The target is a bacterial VapC45 PIN-like domain-containing protein.

Target sequence: MKKLLFDENISQRLVEFVNRESRLVEMAHIRQRGWSGLPDNQWIPKATQQGFVIVTGDRNETTRGYTTADLKAMGARVILLGQFWDHLGRWERAKWLVNHIEAIVNLANGMPNGTVYLVNKRGKHRAL

Starting minibinder: SSDDDDNRALLRRIFDALLDAFLDALDDIERSGGSGDDDDIIEEIFFEILRALWRAYRKALRS

This is the structural model for those sequences.
Amino acid sequence: MKKLLFDENISQRLVEFVNRESRLVEMAHIRQRGWSGLPDNQWIPKATQQGFVIVTGDRNETTRGYTTADLKAMGARVILLGQFWDHLGRWERAKWLVNHIEAIVNLANGMPNGTVYLVNKRGKHRAL
Amino acid sequence: SSDDDDNRALLRRIFDALLDAFLDALDDIERSGGSGDDDDIIEEIFFEILRALWRAYRKALRS
């Protein structure tokens, strides 16, 4: 069963709430892991080695320091939330995650190593 | 689709409508000048209501 790690651009309180209330899989936050403040080139390999599927709203490869190709080559499993995420307020983000967390978990359970998916507002995905 | 699929779609629409109404109410409260300590209280109320609605929705889906 796959486990999820959420990036800082998804509220830790929201992740803790969804984890506790849904009880689907282990859901952790980068801050809970003590990885807050680490550059992406340090925490992403750690998360990958520990078997996490990474969920993040940060699609900007320049900010991350990793291209999509780099993520695939290192064997990471990444679910990117599309541009819609940037336009949601914090309460709307909570509504969205509650509505789509089952679909995200189902997607994560089927992800091979080195897979990057982009998820849109309707919860549909495509491979990058 | 089946009667079960129609019921699930209706329950989804009801859940979404209730949550949207709640979000609108929260937005109104925040525009009224809530900040600092009020923000913490508003967030606690938000998650308590979200918990109740989500639990009710999931329970309705199982029945």

All structures and binding changes here are computed predictions, not measurements.

Problem: Evaluate threonine in place of the binder's Asp16 and leucine in place of Trp54. Asp16 touches target Lys95 and hydrogen-bonds to Asn99; Trp54 lies against target Phe17, Val18, Glu21, Ser22, Val98 and Ile101.

Solution: Predicted affinity falls far below that of the incumbent, the best design so far. No reliable complex emerges. Leucine may be too small for tryptophan's largely nonpolar site.

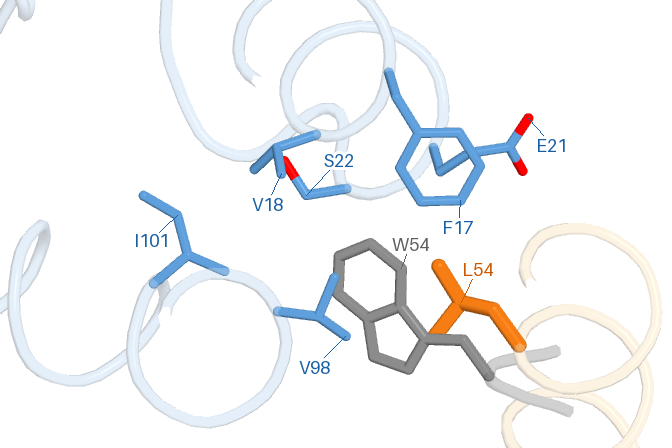
Leucine (orange) in place of Trp54 (gray), with target residues including Phe17, Val98 and Ile101 in blue. Only one of the repeated predictions is pictured each time, with dashes for its possible hydrogen bonds; the discussion ignores those that don't recur across predictions.

Problem: How would binding shift with tryptophan in place of the binder's Phe47 and methionine in place of Trp54? Phe47 rests on target Arg13, Leu14 and Phe17.

Solution: It would likely weaken greatly, and the binder's placement becomes uncertain. Flexible methionine may be a poor substitute for a broad, rigid ring.

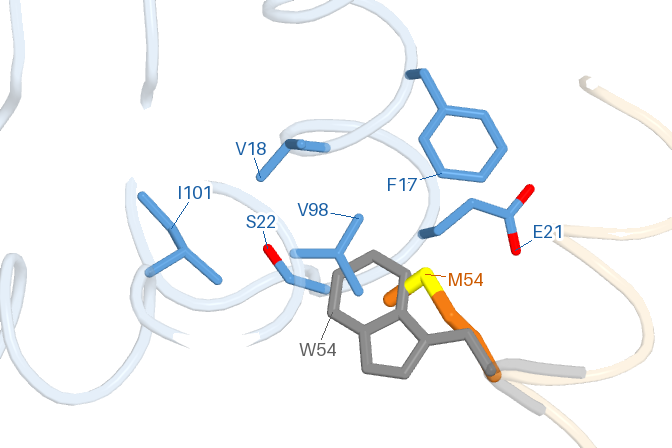
Methionine in place of Trp54, near target Phe17 and Val98.

Problem: A colleague expects weaker binding with proline in place of the binder's Asp20 and glutamate in place of Arg58. Asp20 pairs with target Lys95; Arg58 forms a salt bridge with target Glu21 and hydrogen-bonds to its backbone. Do you agree?

Solution: Yes, predicted binding is far poorer, with no dependable arrangement. Proline can disrupt a helix, and glutamate could repel target Glu21.

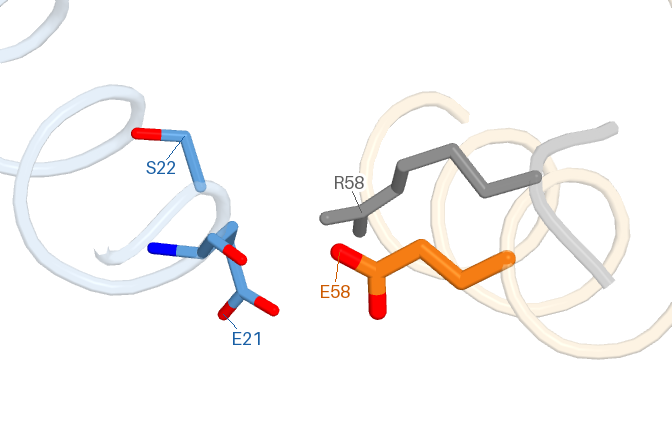
Glutamate in place of Arg58, near target Glu21 and Ser22.

Problem: Do aspartate in place of the binder's Glu44, which grazes target Arg13, and histidine in place of Trp54 improve complementarity?

Solution: No, modelled binding worsens sharply and the docking is unresolved. Histidine, smaller and more polar, probably covers Trp54's site poorly.

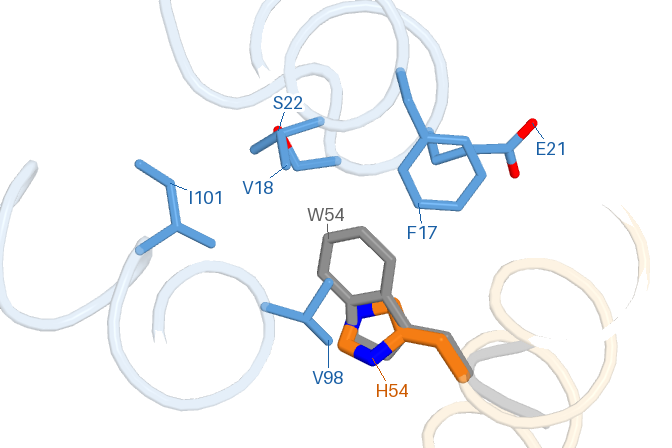
Histidine in place of Trp54, overlaid on the earlier pose, near target Phe17 and Val98.

Problem: Is valine in place of the binder's Ile42, with alanine in place of Arg58, an upgrade? Ile42 touches target Trp91, while Arg58 holds target Glu21.

Solution: No, it is a large predicted downgrade. Val42 still meets target Trp91, but Ala58 has no lasting partner, and the binder's Trp54 loses target Val18 and Ile101. Arg58 may steady this end of the interface.

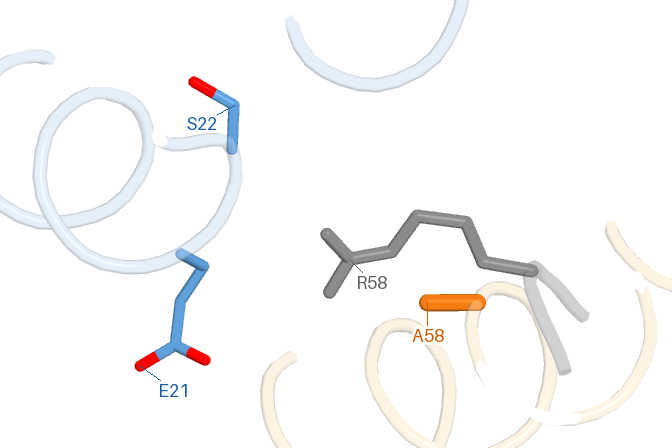
Alanine in place of Arg58, near target Glu21 and Ser22.

Problem: If I put tyrosine in place of the binder's Phe47 and alanine in place of Arg51, does binding go down? Arg51 touches target Phe17 and pairs with Glu21, close to Arg20.

Solution: No, predicted binding goes up, and this design becomes the incumbent. Tyr47 keeps target Arg13, Leu14 and Phe17, while Ala51 touches target Phe17 and Glu21. Relief of repulsion from target Arg20 may outweigh the lost salt bridge, though neither replacement is tested alone.

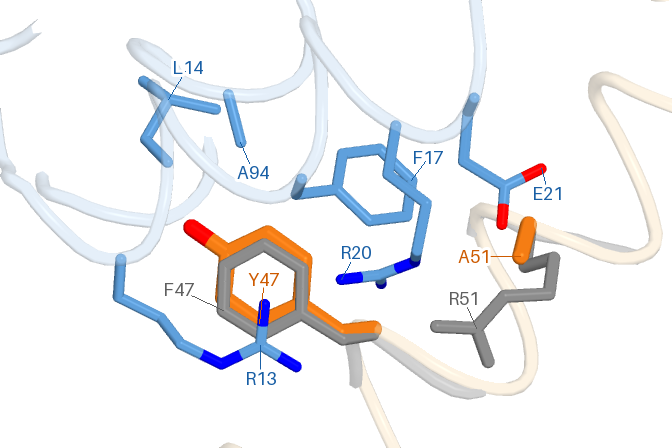
Tyrosine and alanine in place of Phe47 and Arg51, near target Phe17, Arg20 and Glu21.

Problem: Evaluate aspartate in place of the binder's Leu26, which leans on target Trp91, and isoleucine in place of Arg58, the partner of target Glu21.

Solution: Computed affinity decreases steeply. Asp26 gains a salt bridge to target Arg90 and a hydrogen bond to Trp91, but Ile58 makes no stable contact. The new bonds apparently cannot compensate.

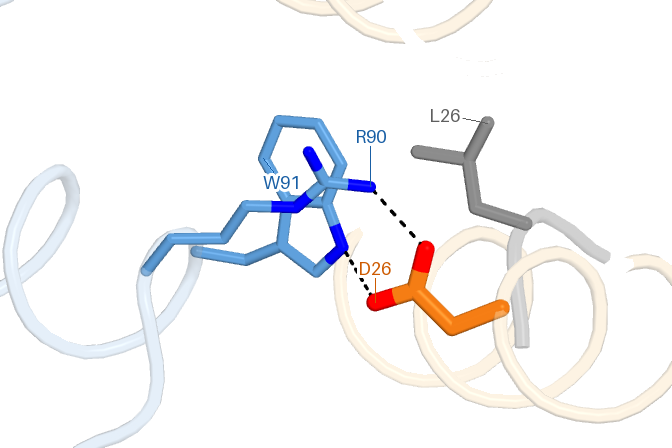
Aspartate in place of Leu26, near target Arg90 and Trp91, with the old binder overlaid on the new pose.

Problem: How would binding shift with valine in place of the binder's Leu23 and tyrosine in place of Trp54? Leu23 touches target Trp91, Glu92 and Lys95.

Solution: It would likely weaken. Val23 keeps those neighbors, whereas Tyr54 loses target Phe17, Val18 and Ile101, suggesting that a single ring cannot span the site.

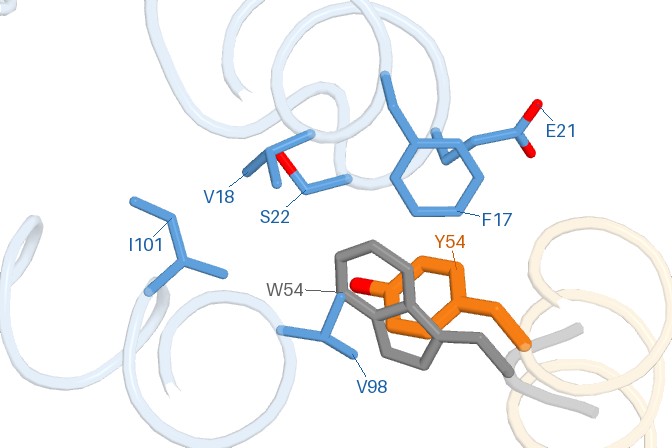
Tyrosine in place of Trp54, near target Phe17, Val18 and Ile101.

Problem: My colleague thinks methionine in place of the binder's Glu44, at the fringe of target Arg13, and histidine in place of Trp54 would bind more poorly. Is that so?

Solution: Yes, much more poorly by prediction, with no trustworthy complex. Histidine has now fared badly alongside different replacements at position 44, which points toward the loss of tryptophan.

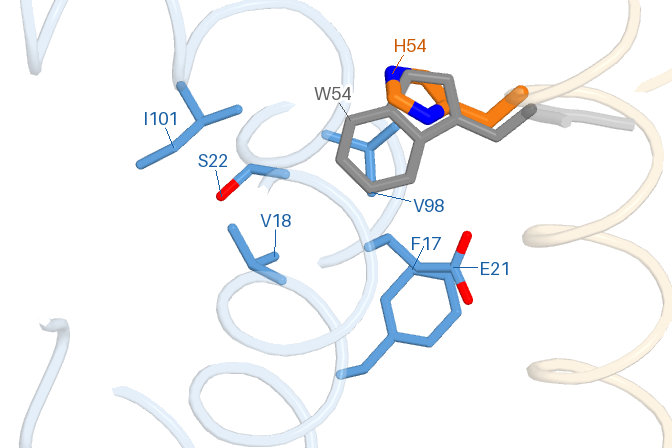
Histidine in place of Trp54, near target Phe17 and Val98.

Problem: Do tryptophan in place of the binder's Leu50 and serine in place of Arg58 improve complementarity? Leu50 sits against target Phe17 and Val98.

Solution: No, predicted binding worsens greatly and no clear binding mode remains. Tryptophan may crowd this spot, and serine cannot form a salt bridge with target Glu21.

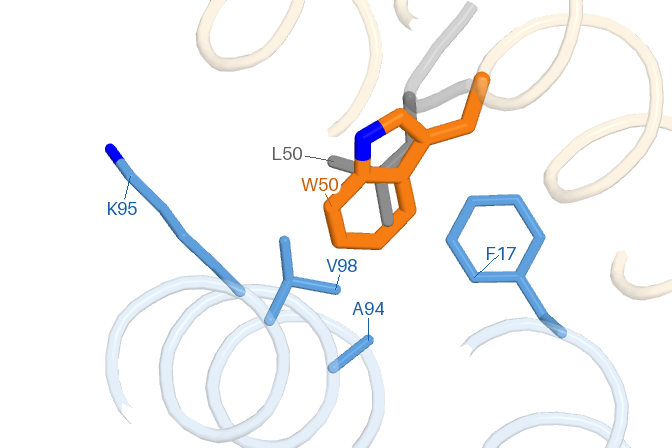
Tryptophan in place of Leu50, near target Phe17 and Val98.

Problem: Is leucine in place of the binder's Phe15, with lysine in place of Leu19, an upgrade? Phe15 contacts target Val98, and Leu19 target Lys95.

Solution: No, it is a steep modelled downgrade. Leu15 loses steady contact, and Lys19 only brushes target Asn99. Leucine may lack the reach, while lysine could be repelled by target Lys95.

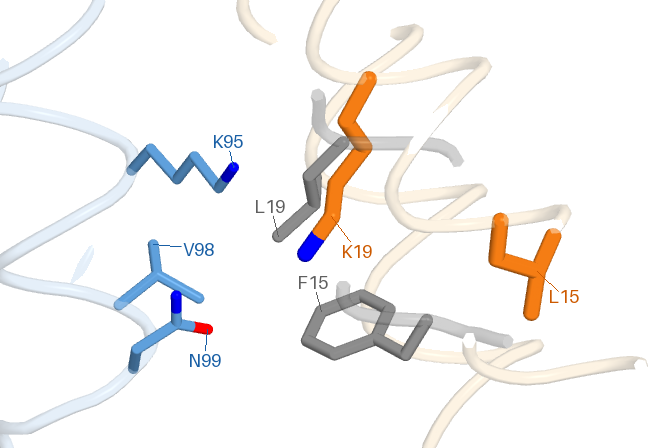
Lysine and leucine in place of Leu19 and Phe15, near target Lys95, Val98 and Asn99.

Problem: If I put tyrosine in place of the binder's Leu26, beside target Trp91, and lysine in place of Arg58, beside target Glu21, does binding go down?

Solution: No, predicted binding holds about steady, and the incumbent stays. Tyr26 still touches target Trp91. Lys58 loses the salt bridge but keeps the hydrogen bond to target Glu21's backbone, so that bond, or the positive charge, may be what matters.

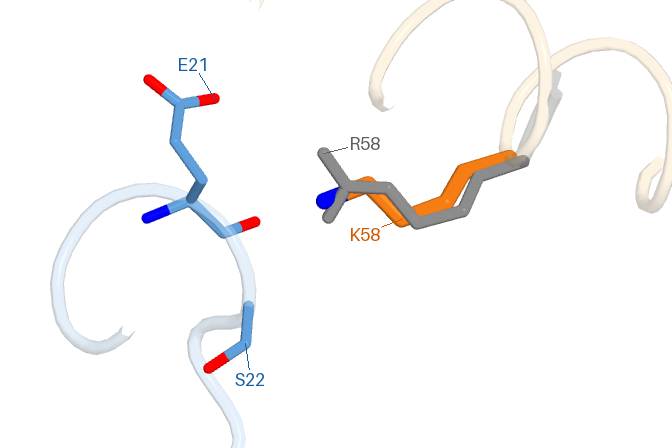
Lysine in place of Arg58, near target Glu21 and Ser22.

Problem: Evaluate leucine in place of the binder's Phe15 together with tyrosine in place of Trp54. Both original rings touch target Val98.

Solution: Predicted affinity decreases markedly. Leu15 only skims target Val98 and Asn99, and Tyr54 again misses target Phe17, Val18 and Ile101. Shrinking both side chains probably leaves this nonpolar patch poorly covered.

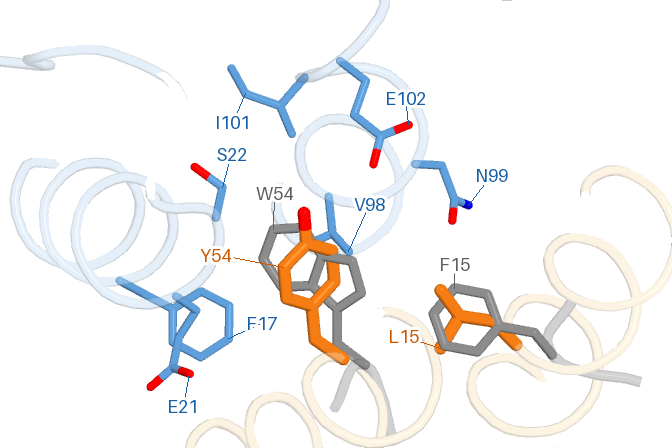
Tyrosine and leucine in place of Trp54 and Phe15, near target Phe17, Val98 and Ile101.

Problem: How would binding shift with valine in place of the binder's Leu23 and serine in place of Leu26? Both leucines meet target Trp91.

Solution: It would probably strengthen, making this design the incumbent. Both smaller residues keep their predecessors' contacts, and the binder's Tyr47 gains target Ala94. Less bulk may let the helices settle better, though the contacts do not establish this.

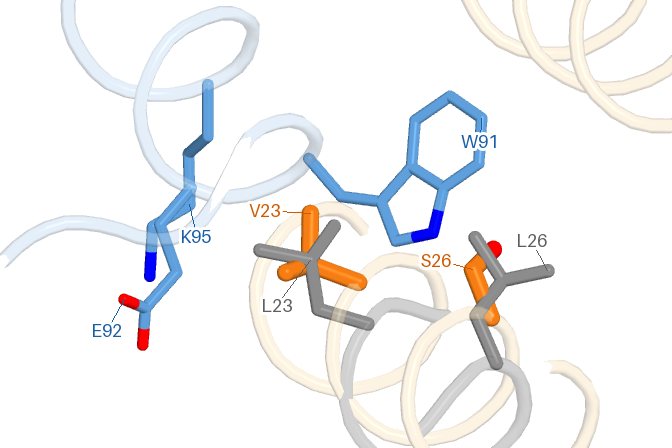
Valine and serine in place of Leu23 and Leu26, near target Trp91, Glu92 and Lys95.

Problem: My colleague expects poorer binding from asparagine in place of the binder's Glu44, which skirts target Arg13, and tyrosine in place of Trp54. What is your opinion?

Solution: The prediction agrees: binding weakens. Asn44 hydrogen-bonds to target Arg13, but Tyr54 retains only target Glu21 and Val98, and the binder's Phe15 and Leu50 both lose Val98. The lost packing seems to outweigh the new bond.

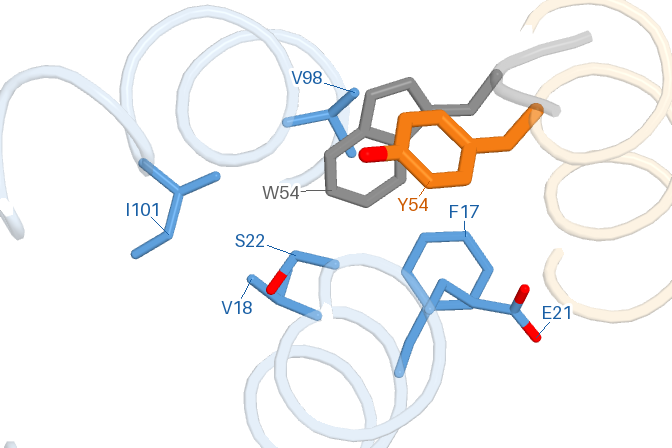
Tyrosine in place of Trp54, near target Glu21 and Val98.

Problem: Do threonine in place of the binder's Phe15 and leucine in place of Asp27 improve complementarity? Phe15 covers target Val98; Asp27 lies near the similarly charged target Glu92.

Solution: No, computed binding worsens considerably. Leu27 removes the like-charge pairing but only grazes target Trp91, and Thr15 finds no consistent partner. Losing the ring again looks costly.

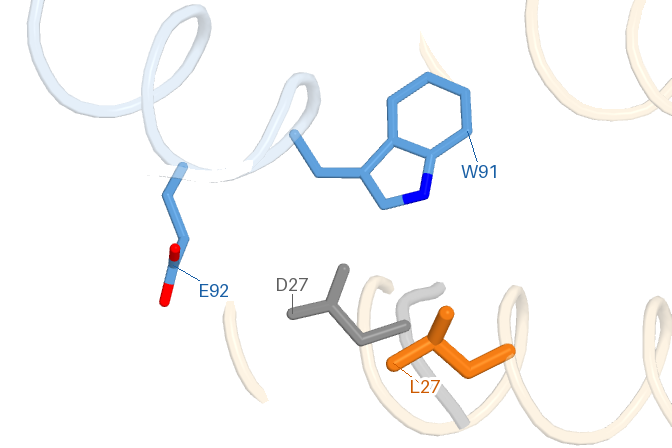
Leucine in place of Asp27, near target Trp91 and Glu92.

Problem: Is proline in place of the binder's Ser26, with glutamate in place of Asp39, an upgrade? Ser26 touches target Trp91, and Asp39 forms a salt bridge with target Arg90.

Solution: No, it is a large predicted downgrade. Pro26 loses its contact, Glu39 scarcely meets target Arg90, and the binder's Glu30 loses its hydrogen bond to target Trp91. Proline may distort the first helix, and the longer acid may be misaligned.

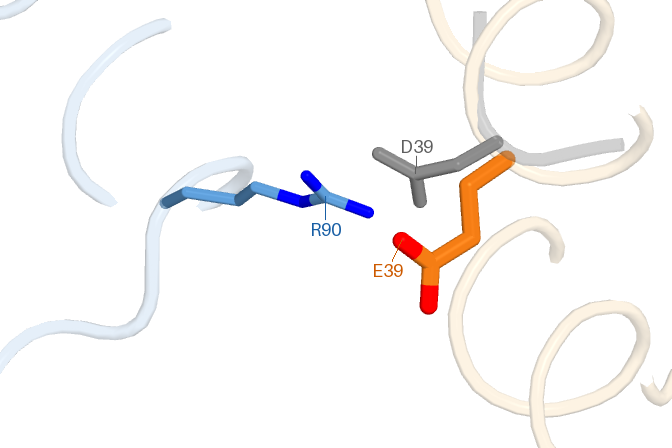
Glutamate in place of Asp39, near target Arg90.

The best design carries Val23, Ser26, Tyr47 and Ala51, and is predicted to bind far better than the start: SSDDDDNRALLRRIFDALLDAFVDASDDIERSGGSGDDDDIIEEIFYEILAALWRAYRKALRS

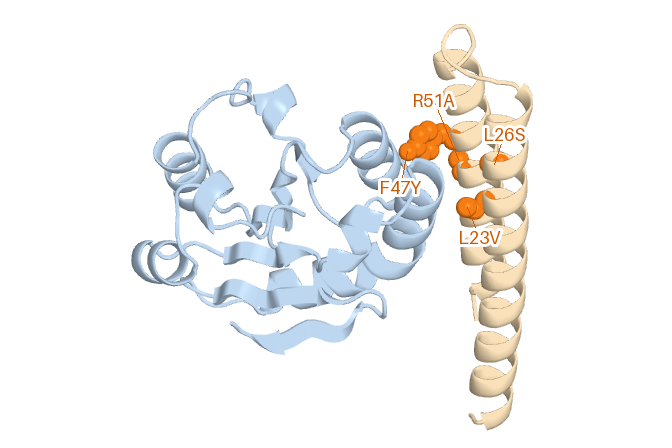
The final complex, with the target pale blue, the binder pale orange and the changed side chains as orange spheres.

The predictions favor broad nonpolar coverage of target Phe17, Val18, Val98 and Ile101, supplied by the binder's Trp54 with Phe15 and Leu50. They also favor arginine, or perhaps lysine, at binder position 58, facing target Glu21. Near target Phe17, they prefer an aromatic residue at binder position 47 combined with a small, uncharged one at 51. Around target Trp91, the favored arrangement has compact binder residues at 23 and 26 alongside Phe46, with the binder's Glu30 and Asp39 pairing with target Arg90, and Asp20 with target Lys95.

Since replacements always come in pairs, individual effects remain inferences. Even so, the predictions argue against shrinking the binder's Trp54 or Phe15, removing the positive charge at 58, or putting proline in the first helix, and more tentatively against lysine at 19 or tryptophan at 50.